Engineer: The target is the Transcription regulator AsnC/Lrp ligand binding domain-containing protein from Thermococcus.

Target sequence: MEKHEIEALIFLSVNKNELVNLDEQISKIREVKKAYEVLGNYDLVLFVSVQTRTDLGRIIDRVSTLRGIRGIATFVLTERIK

Starting nanobody: QVQLVESGGGLVQAGGSLRLSCAASGLTFSVYSMGWFRQAPGKEREFVAAISSGGYTNYADSVKGRFTISRDNSKNTQYLQMNSLKPEDTAVYYCAALGSANYYSVEWVLYWGQGTQVTVSS

Computed backbone of the complex, before any changes:
Amino acid sequence: MEKHEIEALIFLSVNKNELVNLDEQISKIREVKKAYEVLGNYDLVLFVSVQTRTDLGRIIDRVSTLRGIRGIATFVLTERIK
Amino acid sequence: QVQLVESGGGLVQAGGSLRLSCAASGLTFSVYSMGWFRQAPGKEREFVAAISSGGYTNYADSVKGRFTISRDNSKNTQYLQMNSLKPEDTAVYYCAALGSANYYSVEWVLYWGQGTQVTVSS
């Protein structure tokens, strides 16, 4: 019984003065299973799980409209190695 | 309504250059990764180049060193500068808004343009 969910990491660059509002808005997105602040070229990483590529696109579109988002990079996860 | 509109295609002799443009509307262009794909007659659509929201680029091996992707977020436009063109570059070139930064395949494209024809004569 093979699982057909699509898992991805969505890295976000954000305006730092919007982090509190973004944390709240992101918490409302059911498909986002985990979210972390990160150090580096991005500010947040979201772990998402969806059933279809279309659903992943909808999540990306939804996140793209949130106040304070400056950039999105989505990495699709395929095979777990550990 | 997302629209991606390509321009700049045409007929050029081998060794020549063309610059393609893709104007975008209906999305927050600056936050999306963008790309170019192409489709030659009788072949499947294939990846050419991608540029992230932060300006990081990636290229198909067949075009590295000859093609340069760029973007101007103030104009909601991305570009493909194609130099040293070869007959095998003949294809319809499609602007794409990408859903993945690590898989450059057609099934991960969120939005497509209608395409612009590039023909390279020998």

Analyst: Every structure and outcome here comes from computational prediction, not from measurement.

Engineer: Numbering sequentially along each chain, what do Ala101Gln and Asn102Leu do in the nanobody's CDR3?

Analyst: Together they are expected to hurt. In the baseline, both residues touch target Phe75, and they hydrogen-bond to the strand backbone at Thr74 and Val76. The variant has no reliable pose, and neither edit can be singled out.

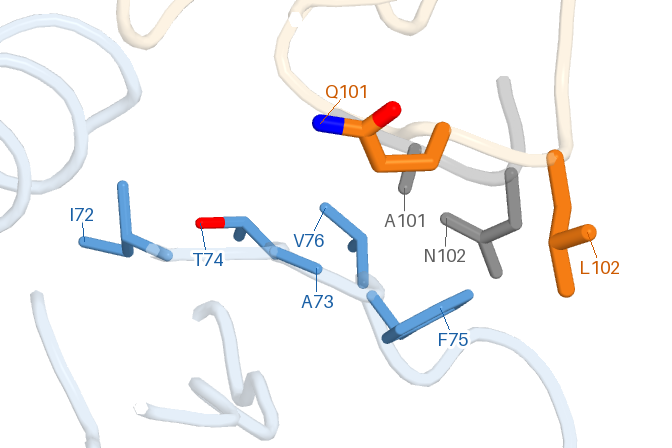
Ala101Gln and Asn102Leu beside target Ala73 to Val76, with old side chains gray, new ones orange and target residues blue. Each close-up shows one of several predicted models, with close polar atoms joined by dashes; the description keeps to bonds found in a majority of the models.

Engineer: What about Ser100Arg, next door?

Analyst: That is a large predicted loss. Serine only grazes target Thr74 and Val76. Arginine may be too long to fit there, though its placement is uncertain.

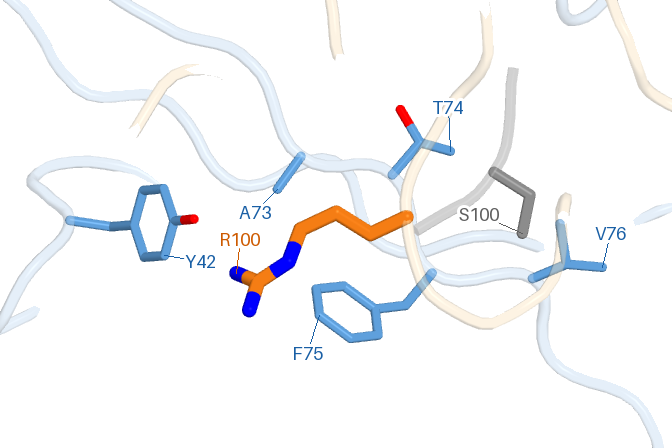
Ser100Arg laid onto the baseline pose, near target Thr74 and Val76.

Engineer: And Val31Thr with Ser33Thr, in CDR1?

Analyst: The pair is computed to be unfavorable. Val31 nestles against target Ser64 and Ile69 to Gly71, pairing its backbone with Ile72, which Ser33 just brushes. Threonine's polarity might suit the valine's site poorly, but the edits come together and leave no dependable pose.

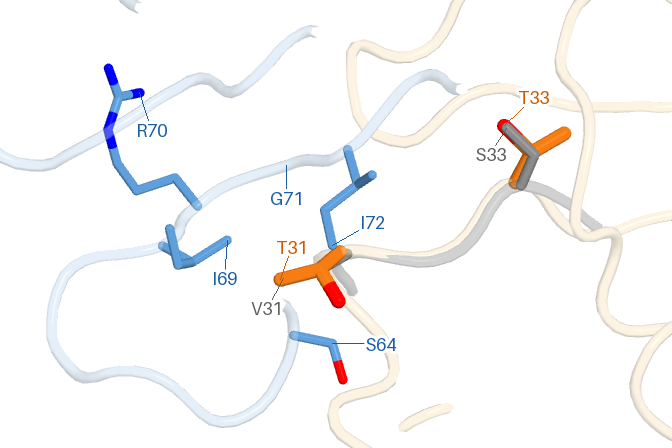
Val31Thr and Ser33Thr near target Ser64 and Ile69 to Ile72.

Engineer: How does Tyr32Arg fare in that loop?

Analyst: It is a predicted gain and becomes the baseline. Tyrosine hydrogen-bonds to Asp61 and Ser64 on the target helix; arginine instead makes a salt bridge with Asp61, and that charge pairing plausibly drives the improvement. Binder Thr28 also picks up Ser64, and Leu110 meets Gly57. In exchange, binder Asn102 loses its bond to Val76, and Tyr103 stops packing against Val76 and Thr78.

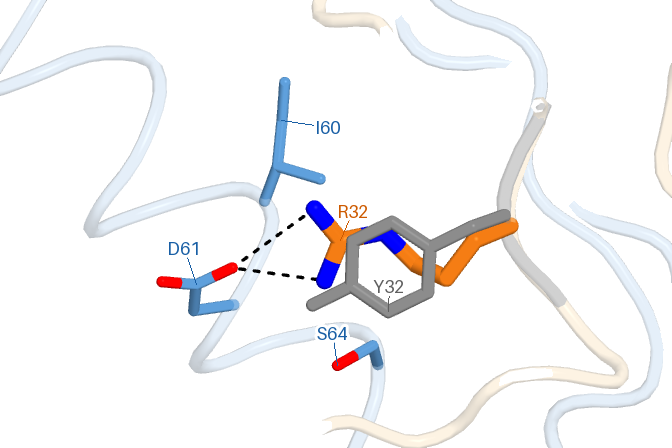
Tyr32Arg with target Ile60, Asp61 and Ser64.

Engineer: What does Gly99Ala do in CDR3?

Analyst: It is expected to hurt. Either residue makes only glancing contact with target Ile60 and Thr74. However, binder Thr28 loses its hydrogen bond to Ser64 and Ala101 leaves Ala73, so the added methyl may nudge the loops.

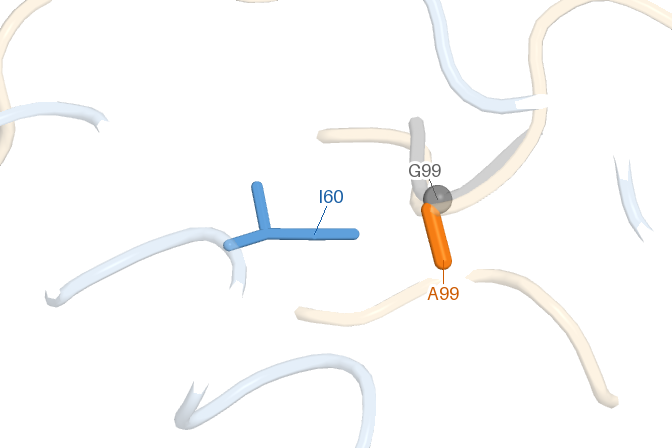
Gly99Ala beside target Ile60.

Engineer: And Trp108Arg, further along CDR3?

Analyst: The predicted loss is large. Tryptophan lies against target Ile6, Arg53, Leu56 and Val76, a mostly hydrophobic patch. Arginine cannot be placed reliably; it probably covers that patch poorly and brings positive charge close to Arg53.

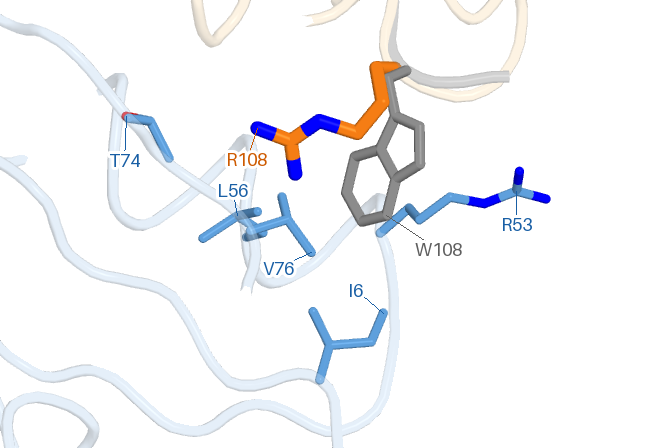
Trp108Arg laid onto the baseline pose, among target Ile6, Arg53, Leu56 and Val76.

Engineer: What about its neighbor, with Glu107Ile?

Analyst: That is computed to be strongly unfavorable. Glutamate rests against target Arg53. No salt bridge is modelled, but its negative charge may still complement the arginine. With isoleucine, no convincing arrangement emerges.

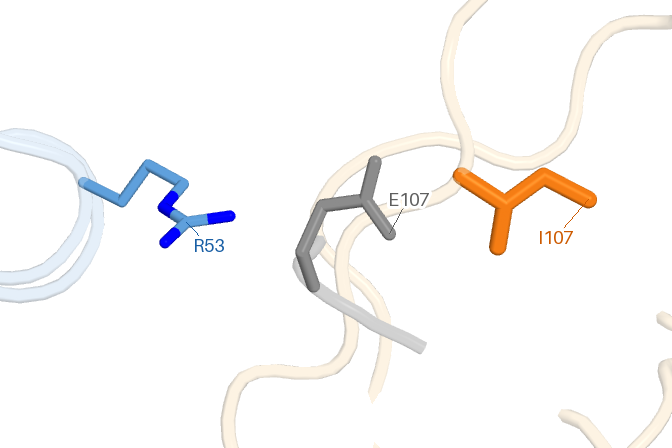
Glu107Ile laid onto the baseline pose, beside target Arg53.

Engineer: Suppose Gly99His and Trp108Asp go in together?

Analyst: They are expected to hurt badly. Aspartate removes the large ring from the target's hydrophobic patch, while histidine adds bulk near target Ile60. Either could explain the unresolved pose.

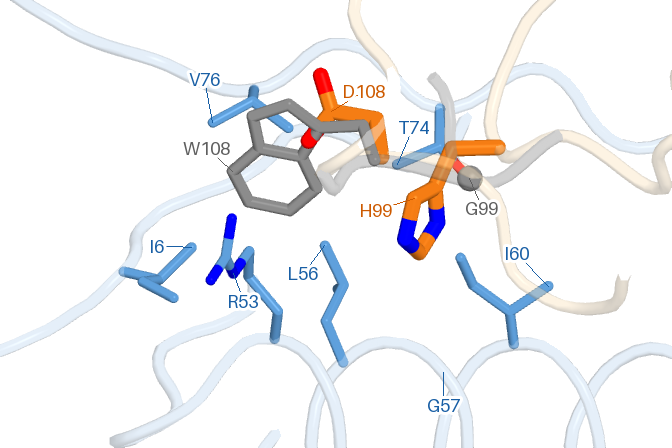
Gly99His and Trp108Asp laid onto the baseline pose, near target Arg53, Leu56, Ile60 and Val76.

Engineer: Back in CDR1, what does Ser30Trp do?

Analyst: It brings a large predicted loss. Serine merely skims target Arg70. A bulky ring might disturb neighboring binder Val31, but without a trustworthy pose the contacts cannot say.

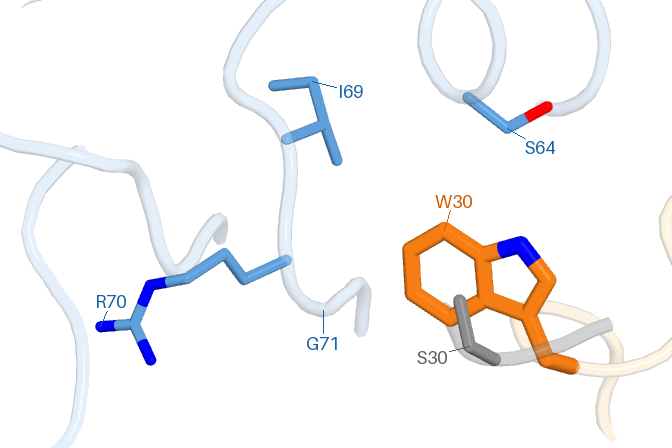
Ser30Trp near target Ser64 and Ile69 to Gly71.

Engineer: And Val31Leu combined with Asn102Leu?

Analyst: This variant is computed to be highly unfavorable. The edits alter separate footholds on the target strand: Val31 against Ile69 to Ile72, and Asn102 against Phe75. The resulting pose is uncertain, and their shares cannot be separated here.

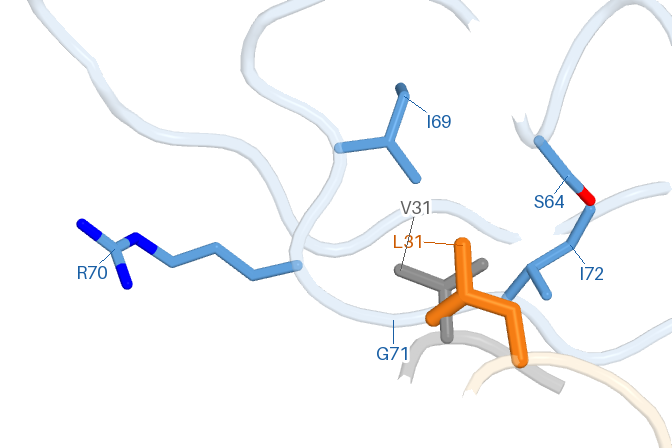
Val31Leu with target Ser64 and Ile69 to Ile72.

Engineer: What about Ser33Asn in CDR1 with Leu110Ala in CDR3?

Analyst: Again the predicted loss is large. Ser33 hardly reaches target Ile72, whereas Leu110 leans on the helix at Gly57 and Ile60. Alanine could leave a gap, or asparagine could crowd the strand; the model settles on no clear pose.

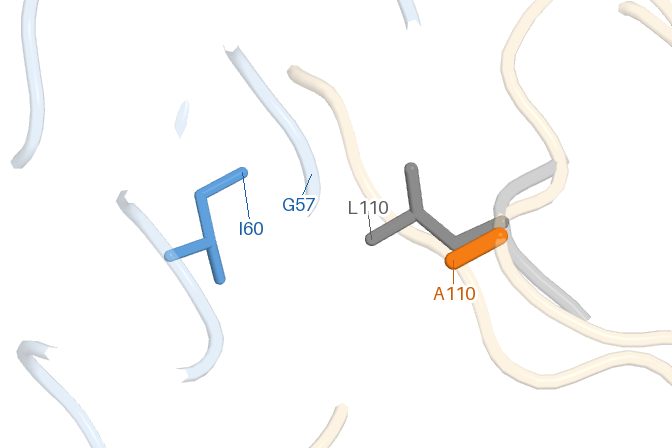
Leu110Ala beside target Gly57 and Ile60.

Engineer: How does Thr28Asn fare in CDR1?

Analyst: It is computed to be about neutral, so the baseline keeps threonine. Asparagine preserves the hydrogen bond to the backbone of target Ser64 but gives up the packing there, while binder Asn102 regains its bond to Val76. Either small polar residue seems to serve.

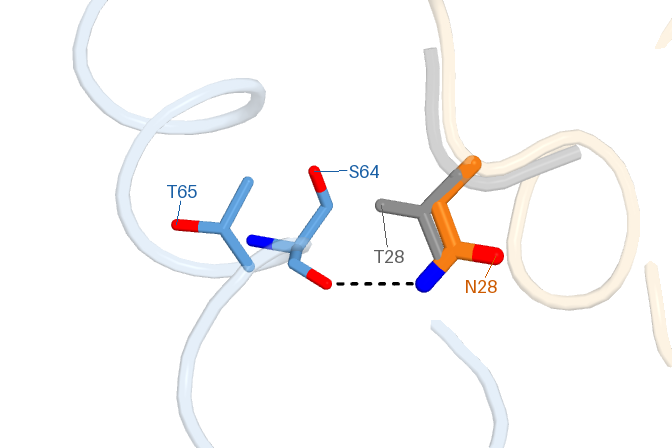
Thr28Asn near target Ser64 and Thr65.

Engineer: And Thr28Leu with Gly99Met?

Analyst: That combination is expected to hurt. Methionine reaches target Arg53, Leu56 and Ile60, far more than glycine does. But leucine's side chain cannot hydrogen-bond to Ser64, and binder Val31 loses its packing against Ile72. The new hydrophobic contact does not make this pair better overall.

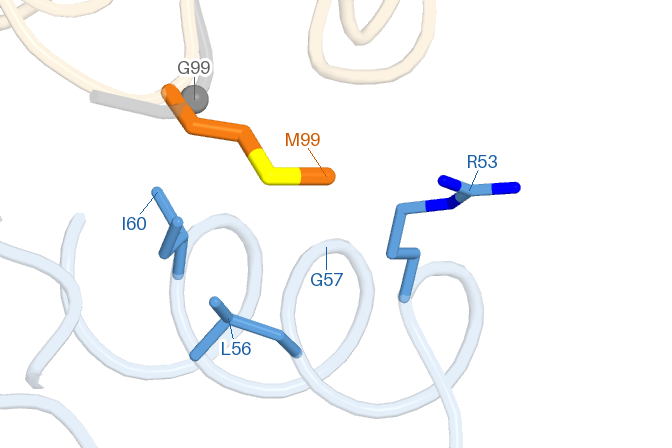
Gly99Met among target Arg53, Leu56, Gly57 and Ile60.

Engineer: What does Tyr111Lys do at the end of CDR3?

Analyst: It is computed to be very unfavorable. Tyrosine both packs against and hydrogen-bonds to target Asp61. Lysine offers an opposite charge, yet yields no credible pose, suggesting that the ring and hydroxyl matter more here.

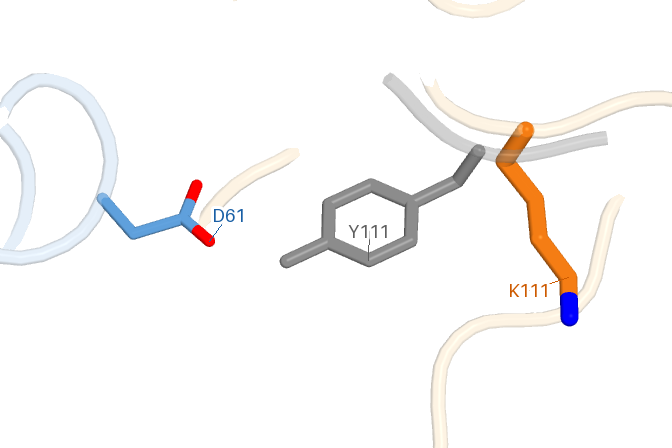
Tyr111Lys beside target Asp61.

Engineer: What about Leu98Gly with Trp108Asp?

Analyst: A large loss is predicted, with no well-defined pose. Leu98 has no consistent target contact, though glycine could loosen CDR3. Aspartate again takes the ring away from target Ile6, Leu56 and Val76, in keeping with the other Trp108 replacements, but it is not isolated here.

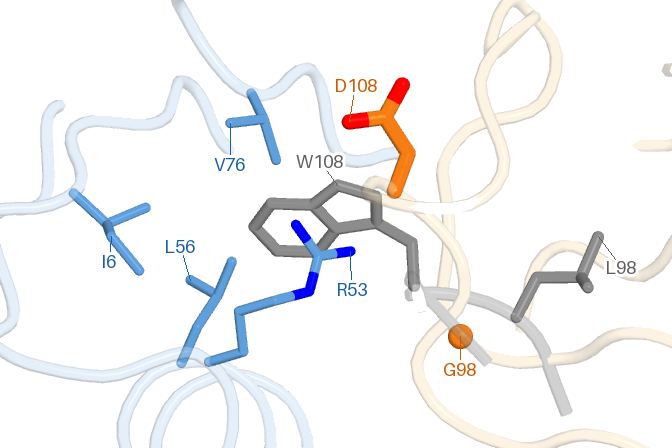
Leu98Gly and Trp108Asp, with target Ile6, Arg53, Leu56 and Val76.

Engineer: And Ala101Asn with Leu110His, both in CDR3?

Analyst: They give a large predicted gain, and both enter the baseline. Asn101 keeps alanine's packing against target Ala73 and Phe75 and its backbone pairing with Thr74, adding a side-chain hydrogen bond to that residue's backbone. His110 gives up leucine's contact with target Ile60 but stays against Gly57, hydrogen-bonding to its backbone and to Asp61.

Binder Asn102 also recovers its bond to Val76, and Tyr103 packs against Val76 and Thr78 again. Satisfying polar groups on both strand and helix is a likely explanation, though the credit belongs to the pair.

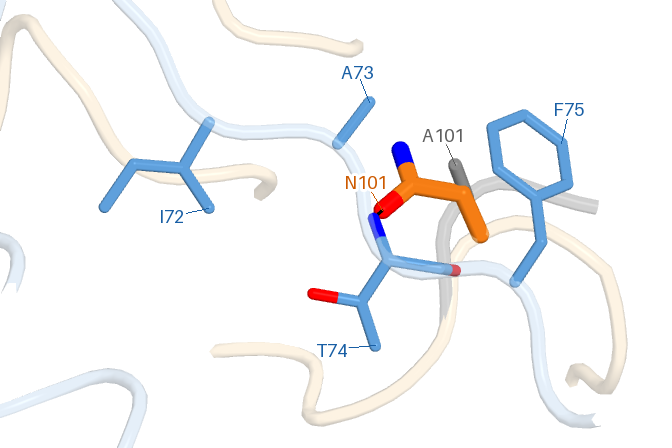
Ala101Asn along target Ile72 to Phe75.

Engineer: How does Val31Leu fare alone on this baseline?

Analyst: It is expected to hurt considerably. Leucine touches the same target residues as valine but loses the backbone pairing with Ile72. Binder Ser53 bonds to Ile72 instead, while Thr28 and His110 lose their bonds to the helix backbone at Ser64 and Gly57. The longer side chain may push the nanobody out of position.

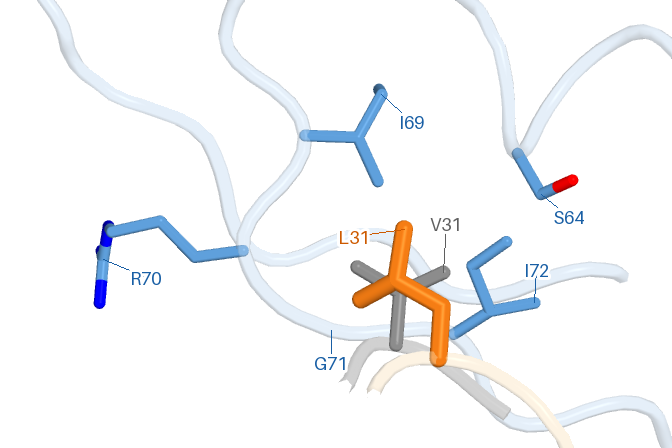
Val31Leu against target Ser64 and Ile69 to Ile72.

Engineer: And Val31Leu together with Tyr111Leu?

Analyst: That too is a large predicted loss. The same hydrogen bonds shift, and Leu111 makes no lasting target contact where tyrosine holds Asp61. Since Val31Leu alone is already so costly, the second edit's share is unclear.

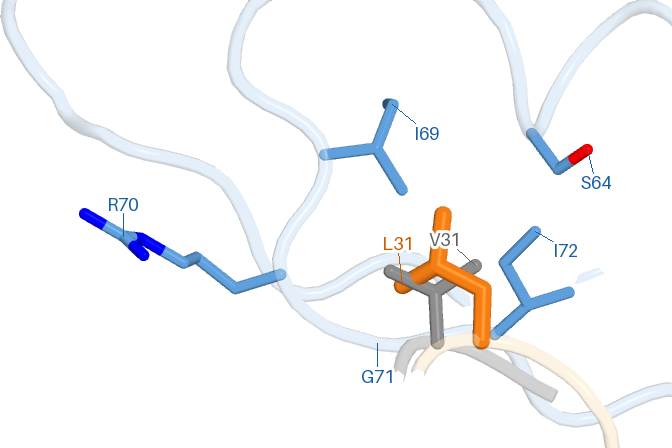
Val31Leu, from the paired variant, near target Ser64 and Ile69 to Ile72.

Engineer: What does Asn101Val do?

Analyst: It is computed to be strongly unfavorable. Valine retains the packing and backbone pairing, but its side chain cannot hydrogen-bond to target Thr74. Binder Glu107 gains a backbone bond to Arg53, yet Trp108 leaves Leu56 and His110 loses Asp61. Asparagine's amide may help seat the whole loop.

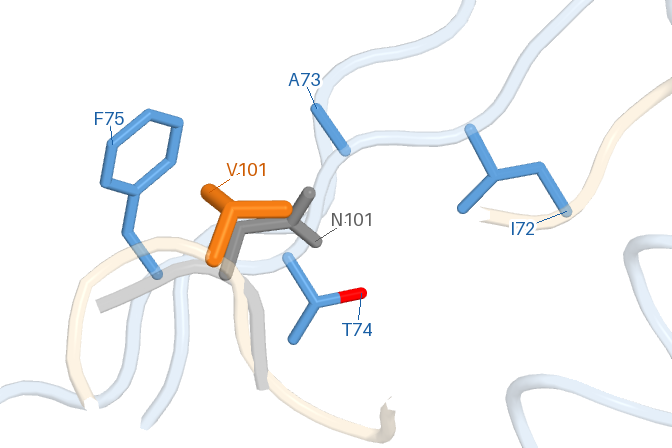
Asn101Val along target Ile72 to Phe75.

Engineer: Which design is best overall?

Analyst: The baseline carrying Tyr32Arg, Ala101Asn and Leu110His, a large predicted gain over the start, with a confidently modelled interface.

Final sequence: QVQLVESGGGLVQAGGSLRLSCAASGLTFSVRSMGWFRQAPGKEREFVAAISSGGYTNYADSVKGRFTISRDNSKNTQYLQMNSLKPEDTAVYYCAALGSNNYYSVEWVHYWGQGTQVTVSS

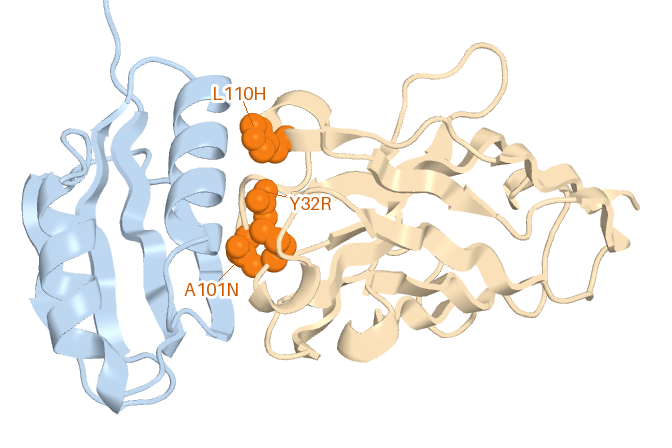
The final complex, with the target pale blue, the binder pale orange and side chains that differ from the start as orange spheres.

Engineer: What does this target want from a binder?

Analyst: The predictions favor gripping its strand and adjacent helix together. Along the strand, they favor compact Val31 pairing with target Ile72, and Asn101 hydrogen-bonding to Thr74, followed by binder Asn102 and Tyr103 against Phe75, Val76 and Thr78. On the helix, target Asp61 is the polar hub, met by the charge of Arg32 and hydrogen bonds from His110 and Tyr111. A small polar residue at binder position 28 suits target Ser64. The patch around target Ile6, Leu56 and Val76 favors the broad ring of Trp108, with acidic Glu107 beside target Arg53.

The predictions argue against extra bulk at binder positions 30, 31, 99 and 100, charged replacements for Trp108 or Tyr111, and hydrophobic replacements for Asn101 or Glu107.